The target is the ATP-dependent Clp protease adapter protein ClpS from an unclassified Rhizobium.

Target sequence: MSDNDIALKPKARSKPKLDRPKLYKVILVNDDFTPREFVIMVLKAVFRMSEETGYRVMLTAHKLGTSVVVVCAKDIAETKAKEAVDFGKEAGFPLMFVTEPEE

Starting antibody Fv (heavy chain H: and light chain L:, each numbered sequentially): VH: DVQLQESGPGLVKPSQSLSLTCTVTGYSITSFATHNWIRQFPGNKLEWMGYIYYDGDIRYNPSLKSRISITRDTSKNQFFLQLNSVTTEDTATYYCAIKVQSRSYWGQGTLVTVSA VL: DIVLTQSPTIMSVSPGEKVTLTCSASSSVYNFFLYWYQQKPGSSPKVWIYSASNLASGVPARFSGSGSGTSYSLTISSMEAEDAASYFCLQTQLIPGTFGGGTKLELK

Folding the sequences together gives this model.
């Protein structure tokens, strides 16, 4: 490709807003009932975190009410959040992950 | 206190549908929980049949998926089992059960006999 | 499906003896999804142990649960008459949730 586009490639200009995928945050929401060890297990299994990282994310949610787990494309964020919530459903815990756009 | 009671016919003819009601007191079925149907066959084997989640999400045992329906009425605090096209192999004691976090609450069970 | 195998089907135990009931899984189960149920004749099953090792409310301290992966156990440190019952393990990690075939524990 030339500098900007195959037909028109103005130099030094930013592109118009178009077709850029928006990123989404997956957010762990604290609750008082899900065991800490279970939260860490889900963070490792679904989000591929190390034990150390999972512990810090879990503690952040405990202290601040929420913690950002990952920022990724919308479809991936929604899929992983659903997968993590489903772990809680099957174990009987009210574990909650939500998604929201990154600004 | 949380209490569950199964109700419905104890005798069903082959090829007909089995329908049961679970009436829940002491806990709202729109509060966090899974609301399960489990059956126990002669010989004591237990089989999980499916659940409806507090938000309405439903999961079925794949072995029953073509014949089972679980529904609820939140205004009556009840959830229901329908099992279609029954055979004598569906003769069992049917339990409803609620799972809330680490706790589990079961009804007393109701025997359903499938016989001509 | 995850198959849970319990052996033996029947176990007879004298008062005061240590009892170990086993549950083998056909594939690995996280402890959080492993339960033990107790059932006496004429009654519904009751959760006895949850998350593999935690005693349900009201369960006597002589009971314990242990294990991980594919091998789980329920232990009674000293058999009492009221412990005679059938015991089932359950996994809820994969749908369908599945029960073991049970072990009937009898008092000699």
């Amino acid at each position: 490709m030339s500098d900007n586009d195959i037909a028109l490639k103005p130099k030094a200009r930013s592109k118009p807003k178009l077709d850029r995928p928006k990123l989404y945050k997956v957010i762990l929401v604290n609750d008082d009932f899900t065991p800490r060890e279970f939260v860490i297990m889900v963070l490792k299994a679904v989000f591929r975190m190390s034990e150390e990282t999972g512990y810090r994310v879990m503690l952040t949610a405990h202290k601040l009410g929420t913690s950002v787990v990952v920022v990724c494309a919308k479809d991936i964020a929604e899929t992983k959040a659903k997968e993590a919530v489903d772990f809680g459903k099957e174990a009987g815990f009210p574990l909650m992950f939500v998604t929201e756009p990154e600004e | 206190d949380v209490q569950l009671q199964e109700s419905g016919p104890g005798l069903v003819k082959p090829s007909q549908s089995l329908s049961l009601t679970c009436t829940v007191t002491g806990y709202s079925i729109t509060s966090f929980a899974t609301h399960n149907w489990i059956r126990q066959f002669p010989g004591n084997k237990l089989e999980w049949m499916g659940y409806i989640y507090y938000d309405g999400d439903i999961r079925y045992n794949p072995s029953l998926k073509s014949r089972i329906s679980i529904t609820r009425d939140t205004s009556k605090n009840q959830f229901f089992l329908q099992l279609n096209s029954v055979t004598t192999e569906d003769t069992a004691t049917y339990y409803c059960a609620i799972k809330v976090q680490s706790r589990s609450y079961w009804g007393q069970g109701t025997l359903v006999t499938v016989s001509a | 499906d995850i198959v849970l195998t319990q052996s033996p089907t029947i176990m007879s135990v004298s008062p005061g003896e240590k009892v170990t009931l086993t549950c083998s899984a056909s594939s690995s189960v996280y402890n959080f999804f492993l339960y033990w149920y107790q059932q006496k004749p004429g009654s519904s099953p009751k959760v006895w142990i949850y998350s593999a090792s935690n005693l349900a409310s009201g369960v006597p301290a002589r009971f314990s649960g242990s294990g991980s992966g594919t091998s789980y156990s329920l232990t009674i440190s000293s058999m009492e008459a009221e412990d005679a019952a059938s015991y089932f393990c359950l996994q809820t990690q994969l749908i369908p949730g599945t029960f073991g075939g049970g072990t009937k524990l009898e008092l000699k």

All structures and binding outcomes here are computed predictions, and nothing has been measured in an assay.

## Trial 1: CDR-H1

Were the binder to take on H:F32I, the predicted result would be a loss of binding. H:F32 rests against G92, F93 and P94 in a target loop, and with isoleucine the complex cannot be placed reliably. The smaller, branched side chain may cover that loop less well in this setting.

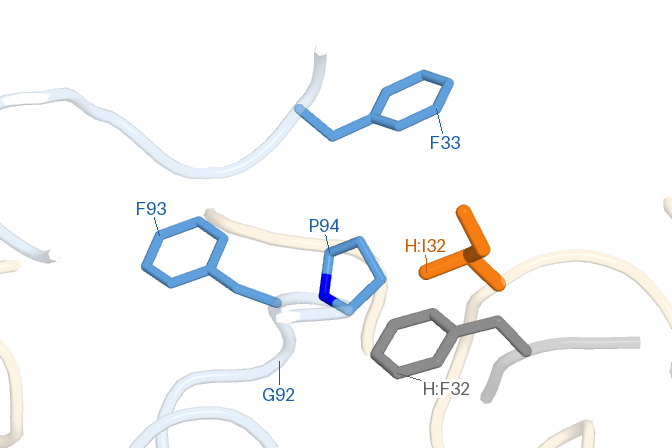
H:F32I beside target F33, G92, F93 and P94, with the old side chain gray, the new one orange and the target blue. Dashes in these pictures mark polar contacts in a single prediction; a bond that most other predictions lack is treated as absent in the text.

## Trial 2: CDR-H2

Should H:Y51W be made, predicted recognition of the target stays about the same. The tyrosine lies against target E90 and hydrogen-bonds to it. Tryptophan, also an aromatic donor, does both and reaches target K89 too. The extra contact brings no clear benefit, so the parent sequence keeps tyrosine.

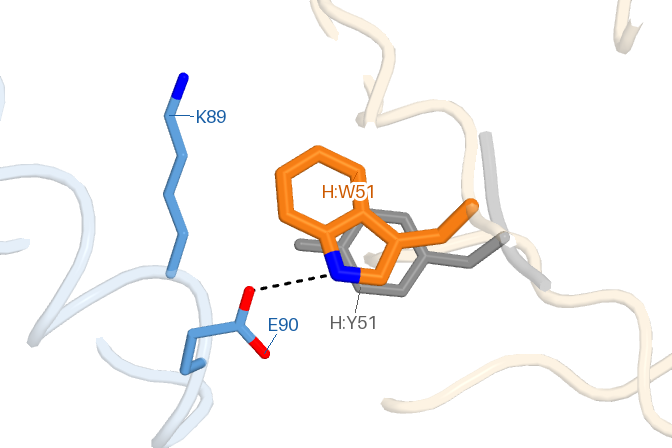
H:Y51W with target K89 and E90.

## Trial 3: CDR-H2

For H:Y53R, predicted affinity declines from the parent sequence. The tyrosine ring leans on target K89, whereas the arginine variant has no dependable docking arrangement. Trading a flat aromatic surface for a positive charge beside a lysine is a plausible cause.

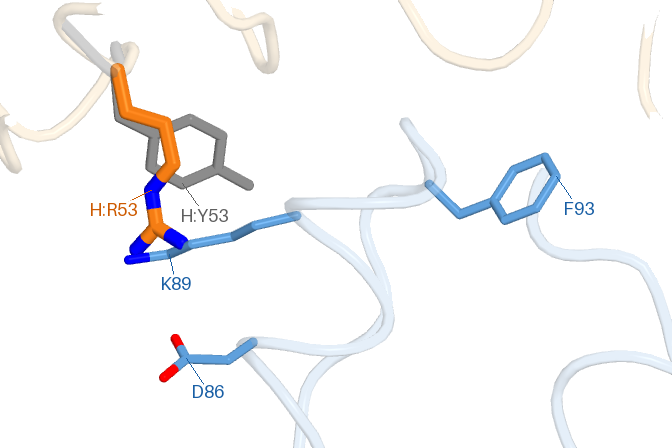
H:Y53R overlaid on the earlier pose, with target D86, K89 and F93.

## Trial 4: CDR-H1 and CDR-L1

Were H:T34M + L:F32Y introduced, modelled binding would weaken. H:T34 only grazes target K89, while L:F32 sits against target E37, F38 and F93. The variant's placement is uncertain. Methionine could crowd the interface, or the new hydroxyl could sit poorly among aromatic rings, but the paired change cannot tell us which.

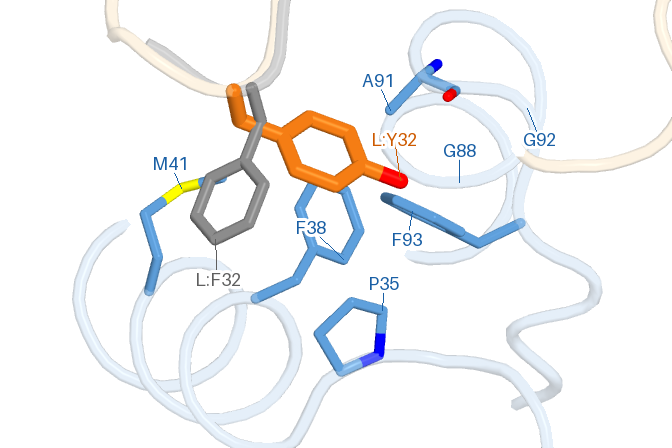
L:F32Y overlaid on the earlier pose, near target P35, F38, M41, A91 and F93.

## Trial 5: CDR-H1, CDR-H3 and CDR-L1

Should H:F32G + H:S102G + L:Y30V be made, predicted recognition deteriorates sharply. The substitutions remove the rings covering the target's G92–P94 loop and M41, while H:S102 has no lasting contact to lose. No reliable complex emerges. Lost nonpolar surface and the flexibility of glycine may both contribute.

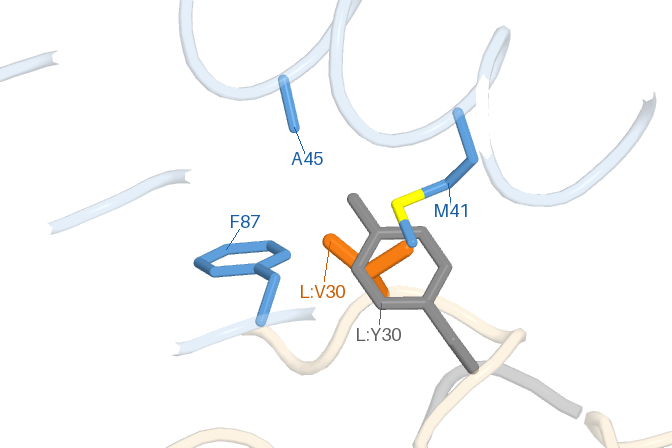
L:Y30V with target M41, A45 and F87.

## Trial 6: CDR-H2

For H:R59K, predicted affinity improves over the parent sequence. Like arginine, lysine forms a salt bridge with target D86 while sitting near the positive target K82. What is new is a salt bridge from H:D57 to K82, perhaps because the slimmer lysine leaves room for it. H:R59K is carried forward.

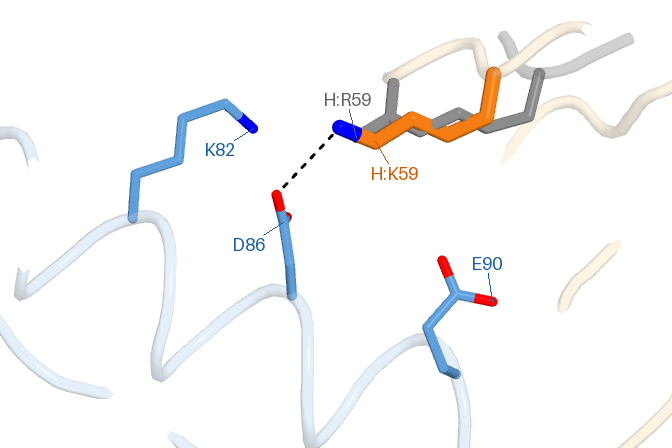
H:R59K with target K82, D86 and E90.

## Trial 7: CDR-H2

Were the new parent sequence to take on H:Y53E, the predicted result would be a large loss of binding. Glutamate might look like a natural partner for target K89, yet the model finds no convincing fit. Since arginine also fares poorly here, the ring's contact with K89 probably matters more than charge pairing.

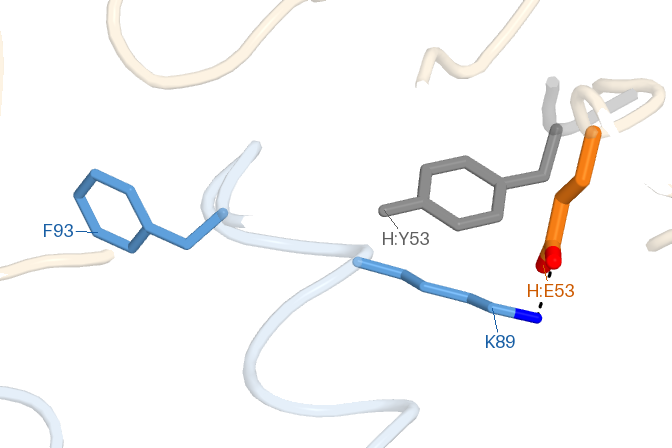
H:Y53E with target K89 and F93.

## Trial 8: CDR-H2 and CDR-L3

Should H:Y53D + L:T92H be made, predicted recognition falls steeply. This removes both the ring against target K89 and the threonine that hydrogen-bonds to the backbone of target E90, and the docking becomes unreliable. Aspartate fits the pattern of charged residues doing badly at H:53, though histidine may share the blame.

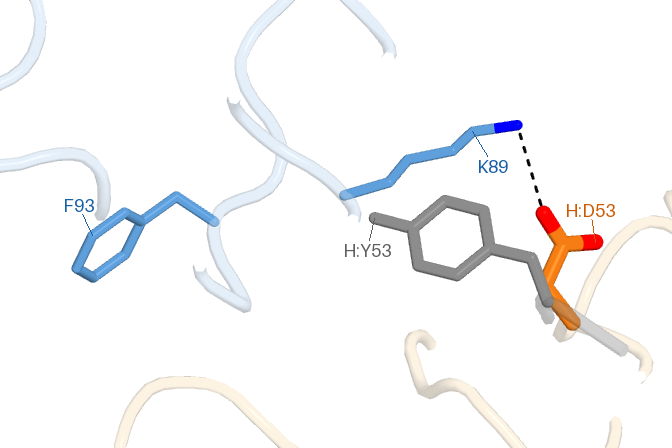
H:Y53D with target K89 and F93.

## Trial 9: CDR-H1

For H:F32I, now alongside H:K59, predicted affinity drops far below the parent sequence. Phenylalanine here contacts target G92 and P94, and isoleucine again leaves the binding mode unresolved. The change at H:59 evidently does not make up for losing the ring.

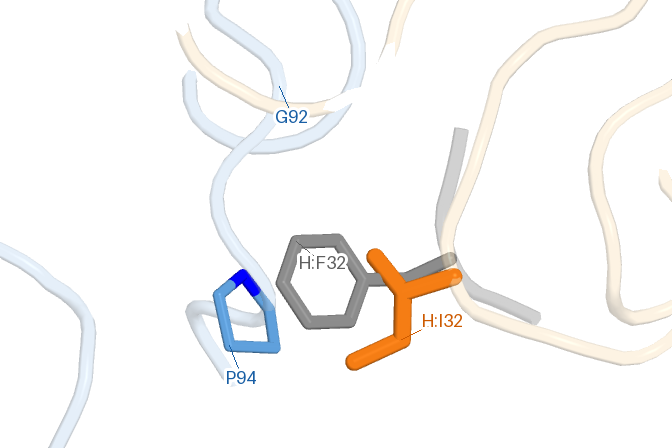
H:F32I with target G92 and P94.

## Trial 10: CDR-H1 and CDR-H2

Were the binder to take on H:F32I + H:T34Q + H:Y53W, the predicted result would be a large improvement in binding. H:I32 contacts target F33 and P94, giving up G92. H:Q34 hydrogen-bonds to the backbone of target K89, a residue that threonine only brushed. H:W53 keeps the K89 contact and extends over target G92 and F93. Elsewhere, L:Y30 gains target F87, and the H:D57 bridge to K82 disappears.

Tryptophan may cover the surface that isoleucine vacates, which would explain why a substitution that is harmful alone is acceptable here. No member of the set can be credited individually, and all are carried forward.

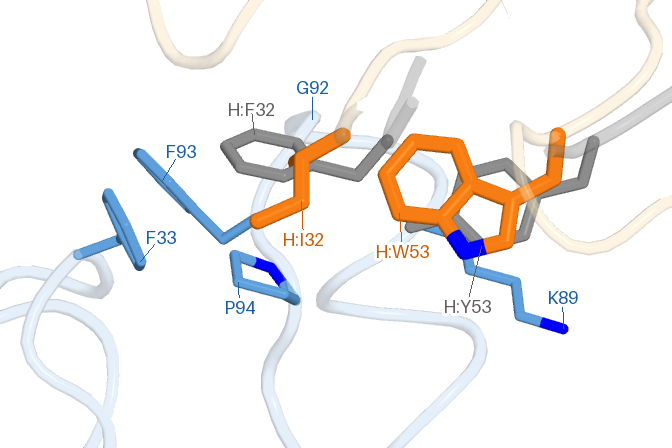
H:F32I + H:Y53W with target F33, K89, G92, F93 and P94.

## Trial 11: CDR-H1 and CDR-H3

Should H:Q34D + H:K99W be made, predicted recognition deteriorates badly. The original side chains hydrogen-bond to the target backbone at K89 and E90, respectively, and the variant has no trustworthy pose. Aspartate is shorter and cannot donate to a carbonyl, while tryptophan may be too bulky and rigid to replace lysine.

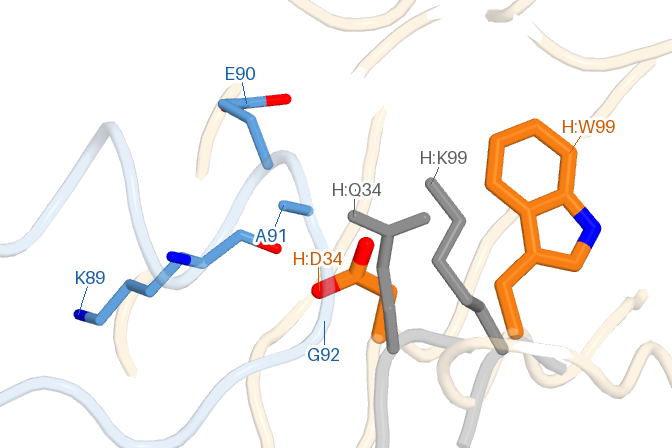
H:Q34D + H:K99W with target K89, E90, A91 and G92.

## Trial 12: CDR-L1 and CDR-L3

For L:F33W + L:I95W, predicted affinity falls well below the parent sequence. L:F33 nestles among target F38, M41, F87, E90 and A91, and L:I95 lies against E90. With both enlarged, the model cannot settle on a complex. Overcrowding is a reasonable guess, although either site could be responsible.

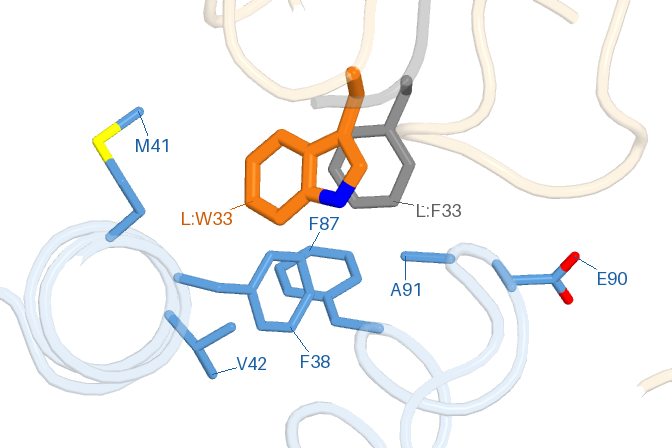
L:F33W with target F38, M41, V42, F87, E90 and A91.

## Trial 13: CDR-H1 and CDR-H3

Were H:Q34H + H:Q101G introduced, modelled binding would be much weaker. Histidine preserves the hydrogen bond to the target K89 backbone and adds contact with E90. Glycine, however, gives up the contacts of H:Q101 with target F33 and F93 and merely skims A91.

The H:K59 bridge to target D86 and the H:K99 bond to the E90 backbone also vanish, while H:D57 no longer sits near D86. This suggests a wider shift at the interface, which either substitution could cause.

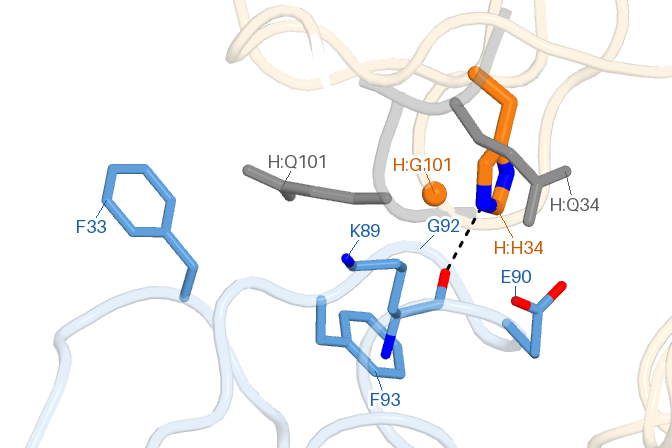
H:Q34H + H:Q101G with target F33, K89, E90, G92 and F93.

## Trial 14: CDR-H3

Should H:K99R be made, predicted recognition continues essentially unaltered. Arginine makes the same hydrogen bond to the target E90 backbone as lysine, so a long, positively charged donor of either kind seems adequate. The parent sequence keeps lysine.

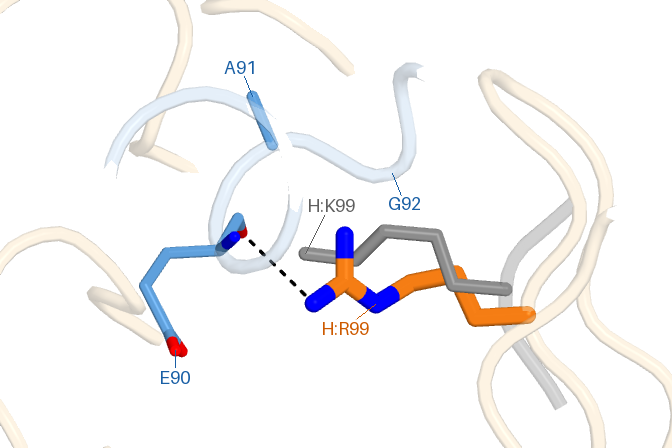
H:K99R with target E90, A91 and G92.

## Trial 15: CDR-H2 and CDR-L3

For H:Y51W + L:T92V, predicted affinity improves over the parent sequence. Tryptophan again keeps the contact and hydrogen bond with target E90 and adds K89. Valine resembles threonine in shape but loses its hydrogen bond to the E90 backbone and hardly meets that residue. L:Y30 also loses target F87, and L:F33 loses E90.

The contacts do not readily explain the gain. H:Y51W alone is neutral in an earlier background, so valine, the pairing or the intervening changes could matter. Both substitutions are carried forward.

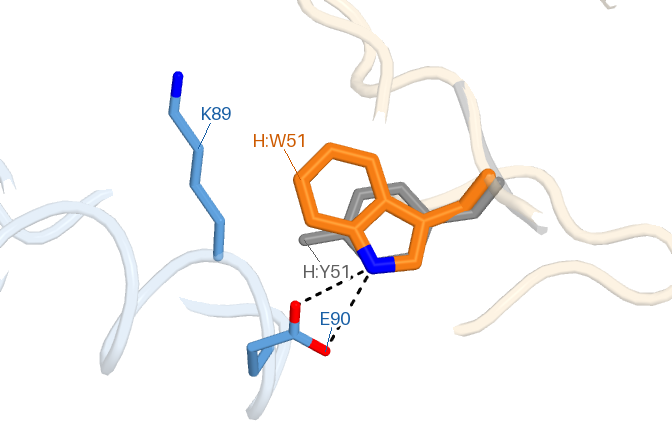
H:Y51W with target K89 and E90.

## Trial 16: CDR-H3 and CDR-L1

Were the binder to take on H:Q101I + L:F32Y, the predicted result would be a severe loss of binding. H:Q101 lies against target F33 and F93 and shares a main-chain hydrogen bond with G92, while L:F32 contacts target E37 and F38. The variant cannot be docked with confidence. Branched isoleucine might distort CDR-H3, or the added hydroxyl might fit poorly, but neither change is tested alone.

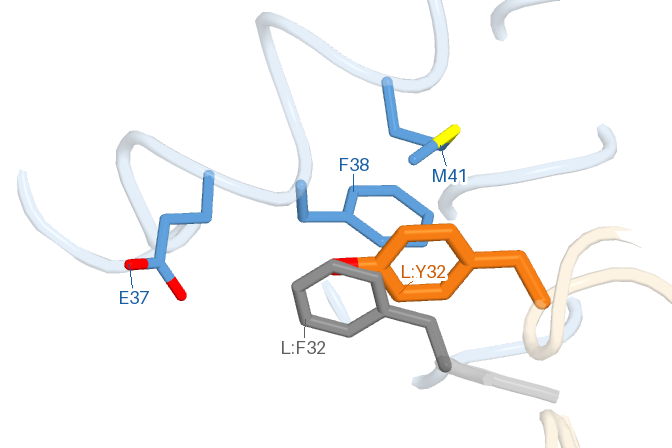
L:F32Y with target E37, F38 and M41.

## Trial 17: CDR-H1, CDR-H3 and CDR-L1

Should H:I32L + H:V100L + L:Y35I be made, predicted recognition worsens greatly. Leucine at H:32 retains target F33 and P94, and neither residue at H:100 engages the target consistently. L:I35 loses the tyrosine's faint touch on target A91, while H:K99 gains contact with it. Such small differences do not explain the drop, which may instead reflect packing within the antibody.

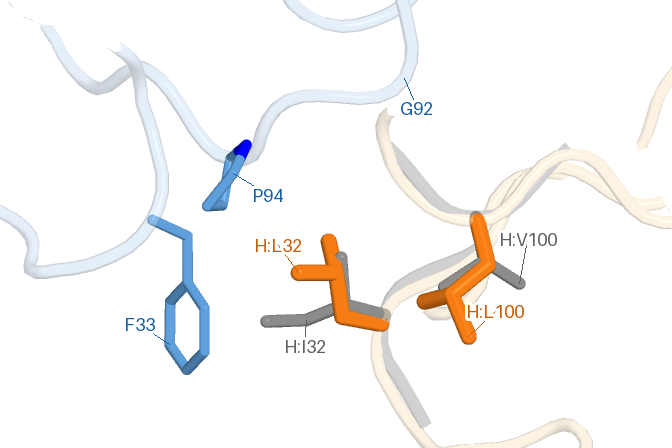
H:I32L + H:V100L with target F33, G92 and P94.

## Trial 18: CDR-H2 and CDR-L1

For H:Y54W + L:Y30F + L:F33H, predicted affinity declines steeply from the parent sequence. H:Y54 just reaches target P94, L:Y30 covers M41 and A45, and L:F33 sits among F38, M41, F87 and A91. The variant's binding mode is uncertain. Polar histidine in that greasy patch is a likely suspect, though the other substitutions may contribute.

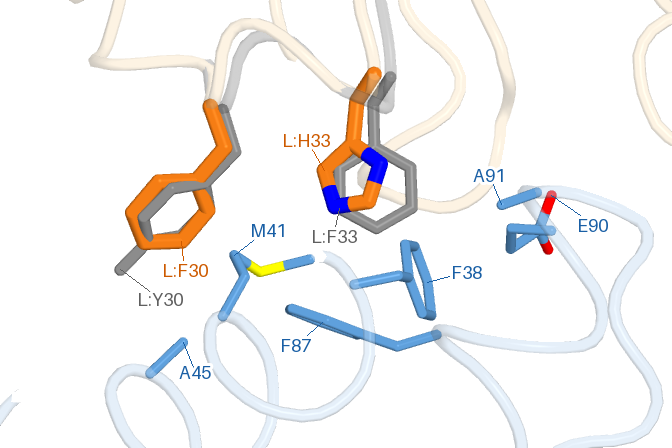
L:Y30F + L:F33H overlaid on the earlier pose, with target F38, M41, A45, F87, E90 and A91.

## The resulting design

The best design overall comes from trial 15 and carries H:F32I + H:T34Q + H:Y51W + H:Y53W + H:R59K + L:T92V. It has a confidently modelled interface and is predicted to bind far better than the starting antibody.

Final sequence: VH: DVQLQESGPGLVKPSQSLSLTCTVTGYSITSIAQHNWIRQFPGNKLEWMGWIWYDGDIKYNPSLKSRISITRDTSKNQFFLQLNSVTTEDTATYYCAIKVQSRSYWGQGTLVTVSA VL: DIVLTQSPTIMSVSPGEKVTLTCSASSSVYNFFLYWYQQKPGSSPKVWIYSASNLASGVPARFSGSGSGTSYSLTISSMEAEDAASYFCLQVQLIPGTFGGGTKLELK

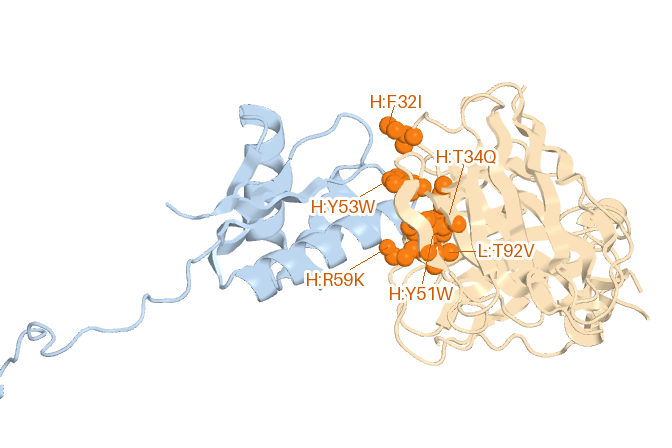
The final complex, with the target pale blue, the binder pale orange and the side chains that differ from the start as orange spheres.

## What this target wants

Around the target's helical K89 and E90, the predictions favor aromatics at H:51 and H:53, with hydrogen-bond donors reaching the target backbone from H:34 (glutamine) and H:99 (lysine or arginine). L:I95 adds nonpolar contact with E90, while the hydrogen bond from L:92 appears dispensable. Nearby, H:D55 and H:D57 pair with K89, and lysine is favored over arginine at H:59, opposite D86.

The target's loop residues F33, G92, F93 and P94 are covered by H:I32, H:W53 and H:Q101. Isoleucine at H:32 is favored only in company with H:Q34 and H:W53. On the helical patch of target F38, M41, A45, F87 and A91, the predictions favor keeping the aromatics L:Y30, L:F32 and L:F33, although every change to them comes bundled with others.

The clearest things to avoid are a charge at H:53 and H:F32I on its own. The combined substitutions also argue for caution with glycine in the contact loops, replacement of H:Q101, tryptophan at H:99 or L:95, and bulkier or more polar rings at L:32 and L:33.